Client: My target is a thioredoxin-dependent peroxiredoxin from Halobacteria: MTLDEGSDAPTVTAPNQDGEAVSLEFDEPTVVYFYPKDDTPGCTIEANQFQREYETYRDAGVDVYGVSRDDVDSHDSFCQQEGLEFDLLADPDAEIADAFDVELRDSGVTTRTTFFLADGEVKAVYESVDPDGHARDILLDALDDGLVSLPE

The starting nanobody is: ELQLVESGGGLVQAGGSLTVSCAASGFKLHRRDTGWSRQAPGKERELVAAIDPFGGTTYADTVKGRFTISRDNAKNTLYLQMNSLKPEDTAMYYCAAAKGNSYDLVLASFAYWGQGTQVTVSG

The two are predicted to dock like this:
């Protein structure tokens, strides 16, 4: 069972695709999406759609991070191959997944789960995510709910 | 359950203006790519104008500067304001909505269509 809406957001420190440490306290609006594995069809669709929406995410003041148990080198290859401008965080020991109470499949990969975080708090949770349309739906939900706004 | 109903078509003199409307039910317009297509007798359907959920618009070259697509989210209604109308604009005008998350505003991306409203421009 994942963290519920209204929970305190866990803090995160992890290397990104460049091997640089990223520390997150989630004071600013942020999407963290957990996905099973780099270079698989569903995960590729999801990442590409987040990239396609990324300019609109930035306009709304929302950062995006992808998380899987793949290592830094895998994330670097995936980012270069798919042209991703947002960070992927390496979680090989499932420490981030554990902090968010994200379930693992029998194979050991994370389930497809997304969190919208702001003000140090979990604002929305998406479980059993269908990758197609997800990136757009999260941002539309946040706008509809008044969590963020787009510039005039 | 998803329905699109066009209205506002009619006869107008060349150089005139007309607004057509599309009332939607069963979904929220602002959450889908939506648009207008038209079909003149003996011609293929063409996309005239489209608007995405974030307000991005596209127009056919033949109507740029003359037509404006807009929507009223509170009324769940899509509009096409047509100015400087020409006899070549005579067509059945159809409201459309995308089925999935196509990020291309092209005719093939639209799966749901209204019955159409006739616009006739006389010289």
């Amino acid at each position: 069972m994942t963290l519920d809406e209204g929970s305190d957001a866990p803090t995160v420190t992890a290397p990104n695709q460049d091997g640089e440490a990223v520390s997150l306290e989630f004071d600013e609006p942020t999407v963290v999406y957990f996905y099973p594995k780099d270079d698989t069809p569903g995960c590729t669709i999801e990442a590409n759609q987040f990239q396609r929406e990324y300019e609109t995410y930035r306009d709304a003041g929302v950062d995006v991070y992808g998380v899987s148990r793949d290592d830094v080198d895998s994330h670097d290859s995936f980012c270069q191959q798919e042209g991703l401008e947002f960070d992927l965080l390496a979680d090989p020991d499932a420490e981030i997944a554990d902090a968010f109470d994200v379930e693992l499949r029998d194979s050991g990969v994370t389930t497809r789960t997304t969190f919208f975080l702001a003000d140090g708090e979990v604002k929305a949770v998406y479980e059993s995510v269908d990758p197609d349309g997800h990136a757009r739906d999260i941002l539309l939900d946040a706008l509809d709910d008044g969590l963020v706004s787009l510039p005039e | 359950e998803l329905q699109l109903v066009e209205s506002g078509g009619g006869l107008v003199q060349a150089g005139g203006s007309l607004t057509v409307s599309c009332a939607a039910s069963g979904f929220k317009l602002h959450r889908r790519d939506t648009g207008w297509s038209r079909q003149a007798p003996g011609k293929e359907r063409e996309l005239v104008a489209a608007i995405d959920p974030f307000g991005g618009t596209t127009y056919a070259d033949t109507v740029k500067g003359r037509f404006t697509i807009s929507r009223d989210n509170a009324k769940n209604t899509l509009y096409l304001q047509m100015n400087s109308l020409k006899p070549e604009d005579t067509a059945m005008y159809y409201c459309a909505a995308a089925k999935g998350n196509s990020y291309d505003l092209v005719l093939a991306s639209f799966a749901y269509w209204g019955q159409g409203t006739q616009v006739t421009v006389s010289g």

How does it sit?

Consultant: Against a mostly helical patch. Numbering each chain sequentially, the binder's CDR1 forms salt bridges from Arg31 to target Asp137, Asp141 and Asp144, and from Asp33 to target Arg136. In CDR2, Pro53 and Phe54 cover a hydrophobic area around target Leu140. In CDR3, Asn101 meets target Gly133, and Tyr103 hydrogen-bonds to target Glu53. All structures and outcomes here are computed predictions, with nothing measured in a lab.

Client: What does N101D do?

Consultant: Binder Asn101 rests on the target's loop at Gly133. The variant scores far below the starting design, our baseline, and has no reliable pose. The added negative charge may suit this acidic neighbourhood poorly.

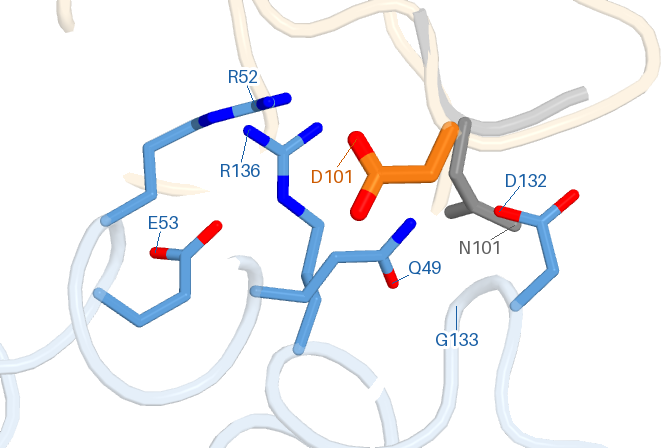
N101D near target Gly133 and Arg136, with the old side chain gray, the new one orange and target residues blue. Each close-up shows one of several predicted models, with close polar atoms joined by dashes; only those that persist from model to model count as bonds in the text.

Client: And P53Y+F54Y?

Consultant: Both original residues touch target Arg136 and Leu140, and Phe54 also reaches Thr56, Leu139 and Leu143. The modelled interface deteriorates sharply, leaving the placement uncertain. Paired tyrosines may be too bulky or polar here.

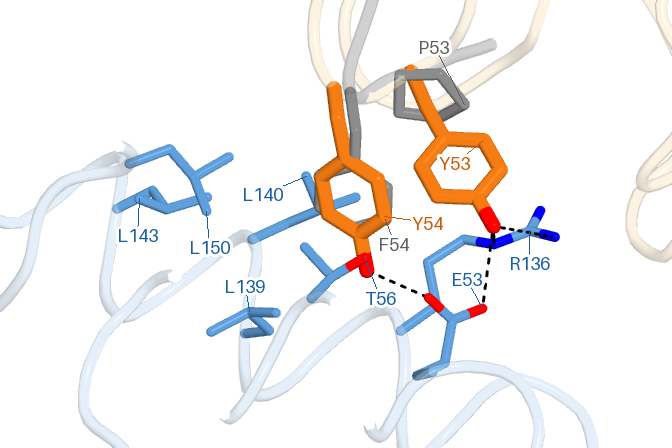
P53Y+F54Y beside target Arg136, Leu139, Leu140 and Leu143.

Client: What about R31M+N101Y?

Consultant: Arg31 pairs with the target's aspartates and touches its Leu140; Asn101 contacts its Gly133. This is predicted to be strongly deleterious. No dependable pose emerges, perhaps because methionine cannot form salt bridges.

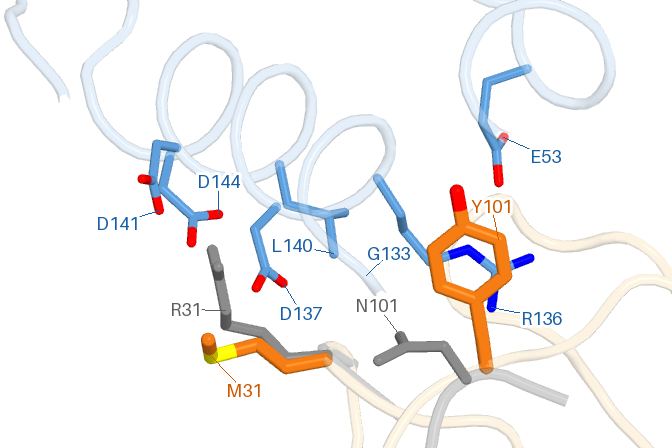
R31M+N101Y laid onto the earlier pose, with target Gly133, Asp137, Asp141 and Asp144.

Client: And N101P?

Consultant: Asn101 touches only target Gly133. This variant scores above the baseline and replaces it. Pro101 keeps that contact and adds target Arg136, which binder Tyr103 stops touching. Proline's ring probably offers packing surface while stiffening CDR3.

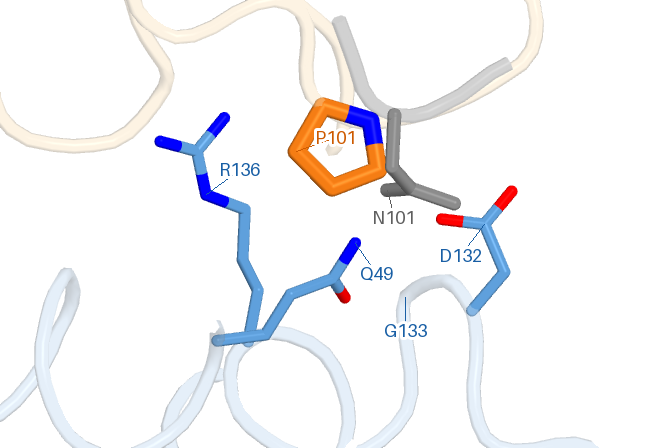
N101P beside target Gly133 and Arg136.

Client: How does H30R+P53Q fare?

Consultant: His30 in CDR1 grazes target Leu140 and Asp144, while Pro53 lies against target Arg136 and Leu140. The pair scores far below the baseline, without a convincing pose. Polar glutamine may fit poorly against leucine, though either replacement could be responsible.

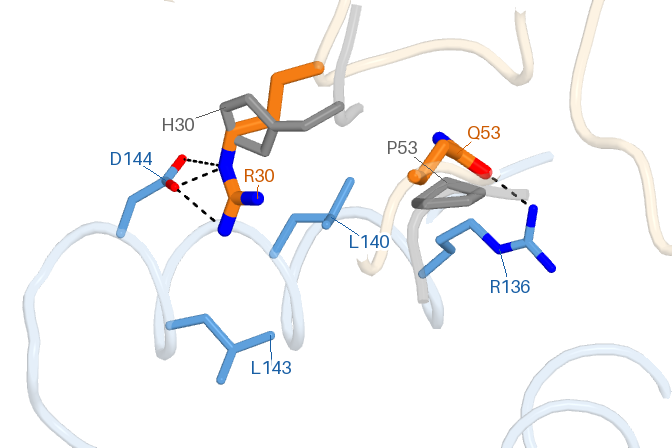
H30R+P53Q near target Arg136, Leu140 and Asp144.

Client: What about T34M+D52T?

Consultant: Neither Thr34 in CDR1 nor Asp52 in CDR2 consistently touches the target. Together the replacements are predicted to be beneficial, and both join the baseline. The new residues make no steady contact either, so contacts don't explain the gain.

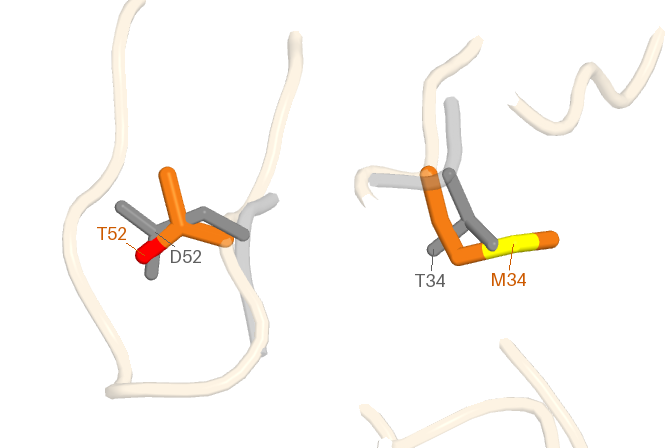
T34M+D52T, with no target residue close enough to draw.

Client: And F54I+Y103Q?

Consultant: Phe54 covers the target's leucines; Tyr103 lies along its Gln49, Arg52 and Glu53. The modelled interface deteriorates greatly, and the pose becomes unreliable. Removing both aromatic rings probably sacrifices broad packing surfaces.

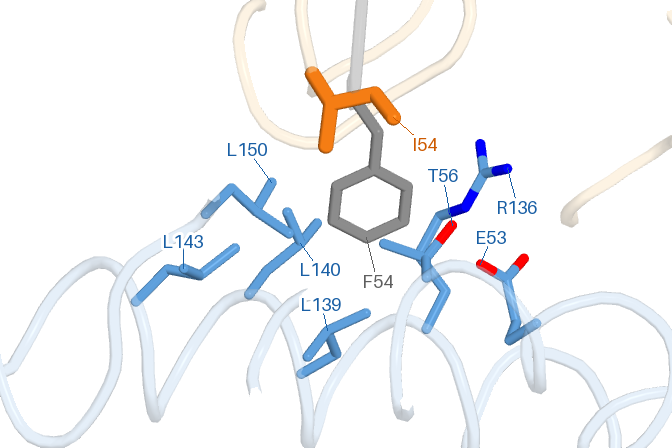
F54I facing target Thr56, Leu139, Leu140 and Leu143.

Client: What happens with P53L+Y103G?

Consultant: Pro53 meets target Arg136 and Leu140, and Tyr103 hydrogen-bonds to target Glu53. The prediction is strongly deleterious, with no trustworthy placement. Glycine removes a whole side chain, and leucine may reshape CDR2.

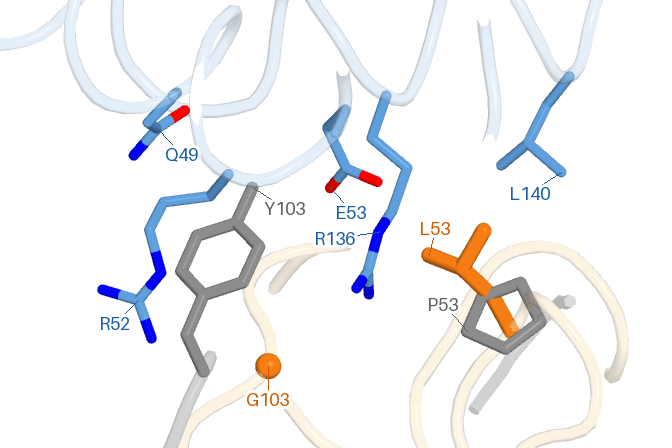
P53L+Y103G overlaid on the earlier pose, with target Glu53, Arg136 and Leu140.

Client: And P53V+P101N?

Consultant: Both prolines touch target Arg136, with Pro53 also on Leu140 and Pro101 on Gly133. The variant scores far below the baseline. Val53 keeps the same partners, but Asn101 loses Arg136. Undoing the earlier proline gain likely contributes; valine's share is unclear.

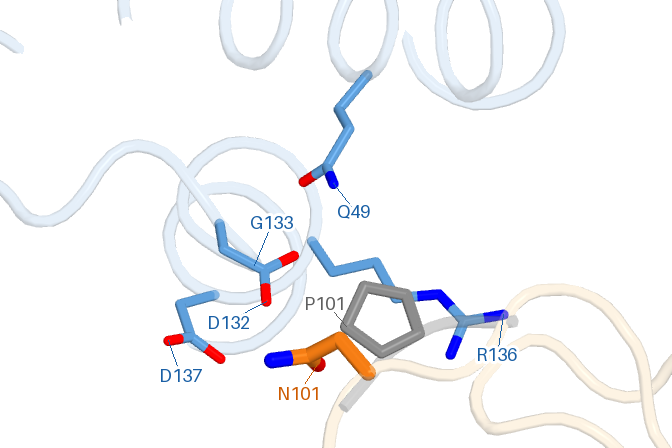
P101N beside target Gly133 and Arg136.

Client: How about R31D+Y103W?

Consultant: Arg31 bridges to the target's aspartates, and Tyr103 bonds to its Glu53. The modelled interface deteriorates severely, with no clear pose. Asp31 would probably repel those aspartates, while tryptophan lacks tyrosine's hydroxyl.

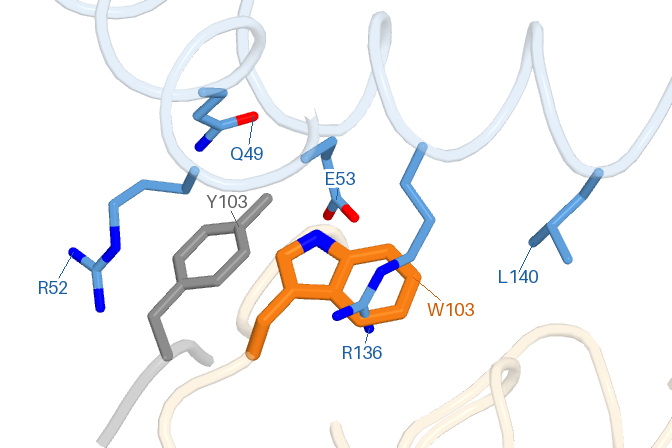
Y103W laid onto the earlier pose, near target Gln49, Arg52 and Glu53.

Client: And R31H+Y103E?

Consultant: The same salt bridges and hydrogen bond are involved. This scores far below the baseline and cannot be placed reliably. Histidine is mostly uncharged, and glutamate may repel target Glu53.

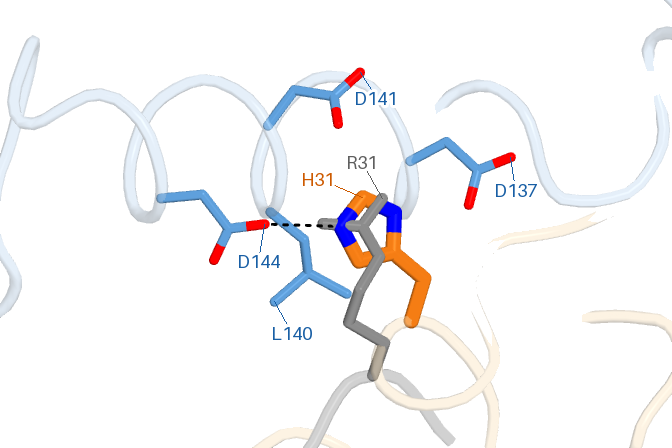
R31H facing target Asp137, Asp141 and Asp144.

Client: What does R31K+D33F do?

Consultant: Arg31 pairs with the target's aspartates, and Asp33 with its Arg136. The combination is predicted to be highly deleterious, leaving no credible pose. Phenylalanine cannot form a salt bridge, and lysine, though positive, may not span the aspartates as arginine does.

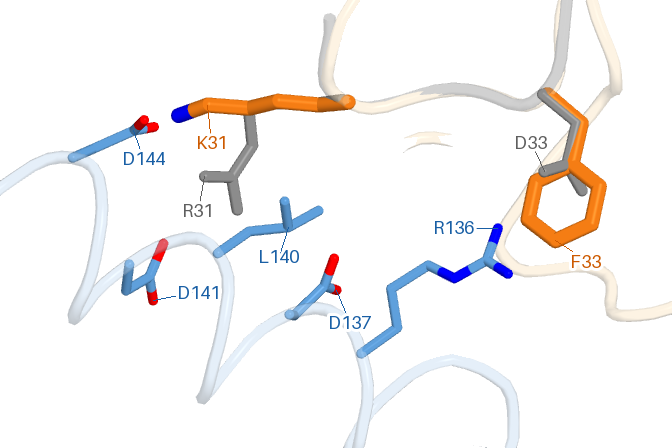
R31K+D33F overlaid on the earlier pose, with target Arg136, Asp137, Asp141 and Asp144.

Client: And F54H+P101H?

Consultant: Phe54 sits on the target's leucines, Pro101 on its Gly133 and Arg136. The modelled interface deteriorates steeply, and its geometry is uncertain. Histidines may sacrifice both hydrophobic packing and loop rigidity.

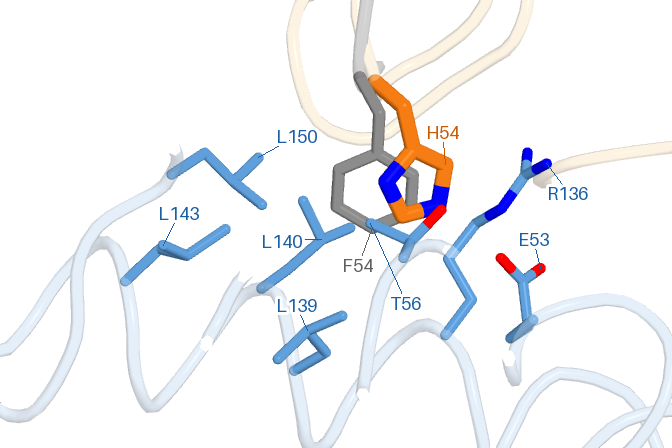
F54H laid onto the earlier pose, near target Leu139, Leu140 and Leu143.

Client: What about K99S?

Consultant: Lys99 in CDR3 has no lasting target contact. The replacement is predicted to be neutral, so the baseline keeps lysine. Serine finds no partner either, suggesting this side chain matters little to the interface.

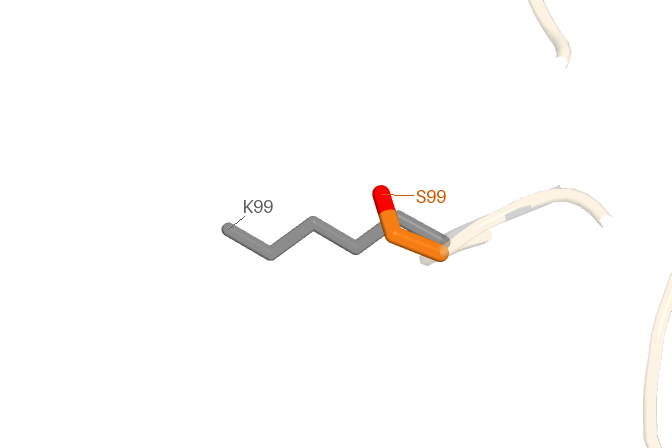
K99S, with no target residue near enough to show.

Client: And Y103F?

Consultant: Tyr103 lies against target Gln49, Arg52 and Glu53, hydrogen-bonding to the last. The variant scores below the baseline. Phe103 still touches Arg52 and Glu53 but loses Gln49 and the hydrogen bond, while binder Phe54 gains target Leu150. Only the hydroxyl is removed, so its bond probably matters.

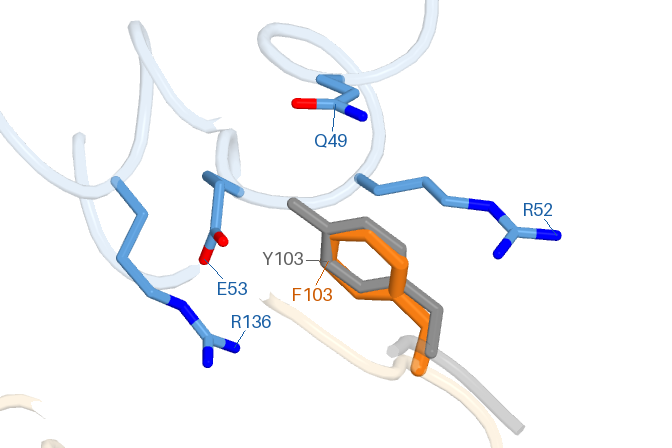
Y103F beside target Gln49, Arg52 and Glu53.

Client: How does R31Y+Y103Q fare?

Consultant: Arg31 engages the target's aspartates, and Tyr103 the helix carrying its Glu53. The pair is predicted to be strongly deleterious, with no settled pose. Losing a positive charge at one site and a ring at the other is a plausible cause.

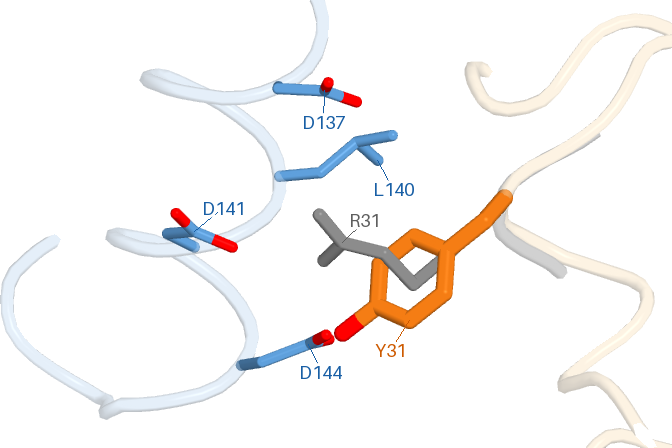
R31Y overlaid on the earlier pose, facing target Asp137, Asp141 and Asp144.

Client: And G100K+V106T?

Consultant: Gly100 and Val106, both in CDR3, lack steady target contacts. The modelled interface improves, and this becomes the baseline. Lys100 forms a salt bridge with target Asp130, rests against Asp132 and hydrogen-bonds to its backbone; Thr106 gains no partner. Matching that acidic loop's charge may explain the gain, though neither replacement is assessed alone.

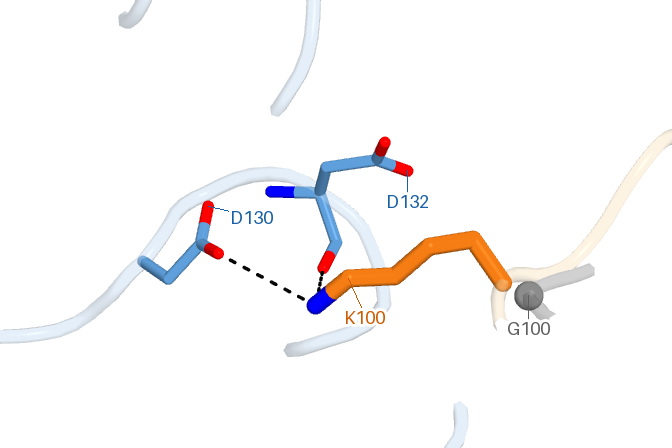
G100K beside target Asp130 and Asp132.

Client: Which design is best overall?

Consultant: The one carrying T34M+D52T+G100K+N101P+V106T. It scores far above the start, with a confidently predicted interface: ELQLVESGGGLVQAGGSLTVSCAASGFKLHRRDMGWSRQAPGKERELVAAITPFGGTTYADTVKGRFTISRDNAKNTLYLQMNSLKPEDTAMYYCAAAKKPSYDLTLASFAYWGQGTQVTVSG

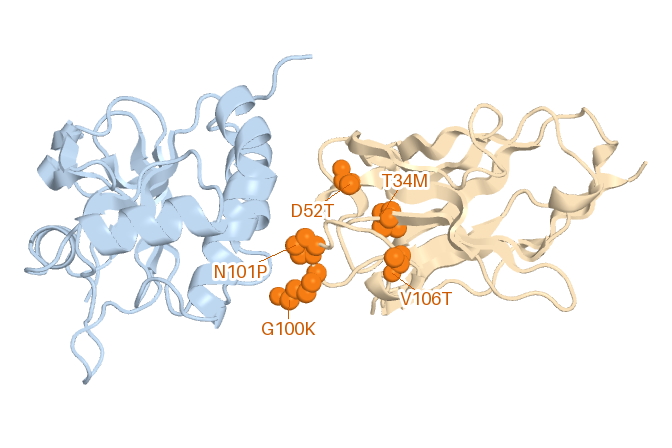
The whole final complex, with the target pale blue, the binder pale orange and side chains that differ from the start as orange spheres.

Client: So what does this target want from a binder?

Consultant: The predictions favor complementary charges around a hydrophobic centre. On the binder, that means Arg31 facing the target's helical aspartates, Asp33 facing its Arg136, and Pro53 and Phe54 covering its leucine patch. Position 103 favors tyrosine, with a ring for packing and a hydroxyl for target Glu53. Proline is favored at 101, and Lys100 reaches the target's acidic loop, though its benefit is seen only alongside Thr106. Met34 and Thr52 help as a pair without steady contact.

The predictions argue against aspartate at 101 and against removing the hydroxyl at 103. They also disfavor every variant replacing Arg31, Asp33, Pro53 or Phe54, although those replacements all come in pairs, so their individual costs remain uncertain.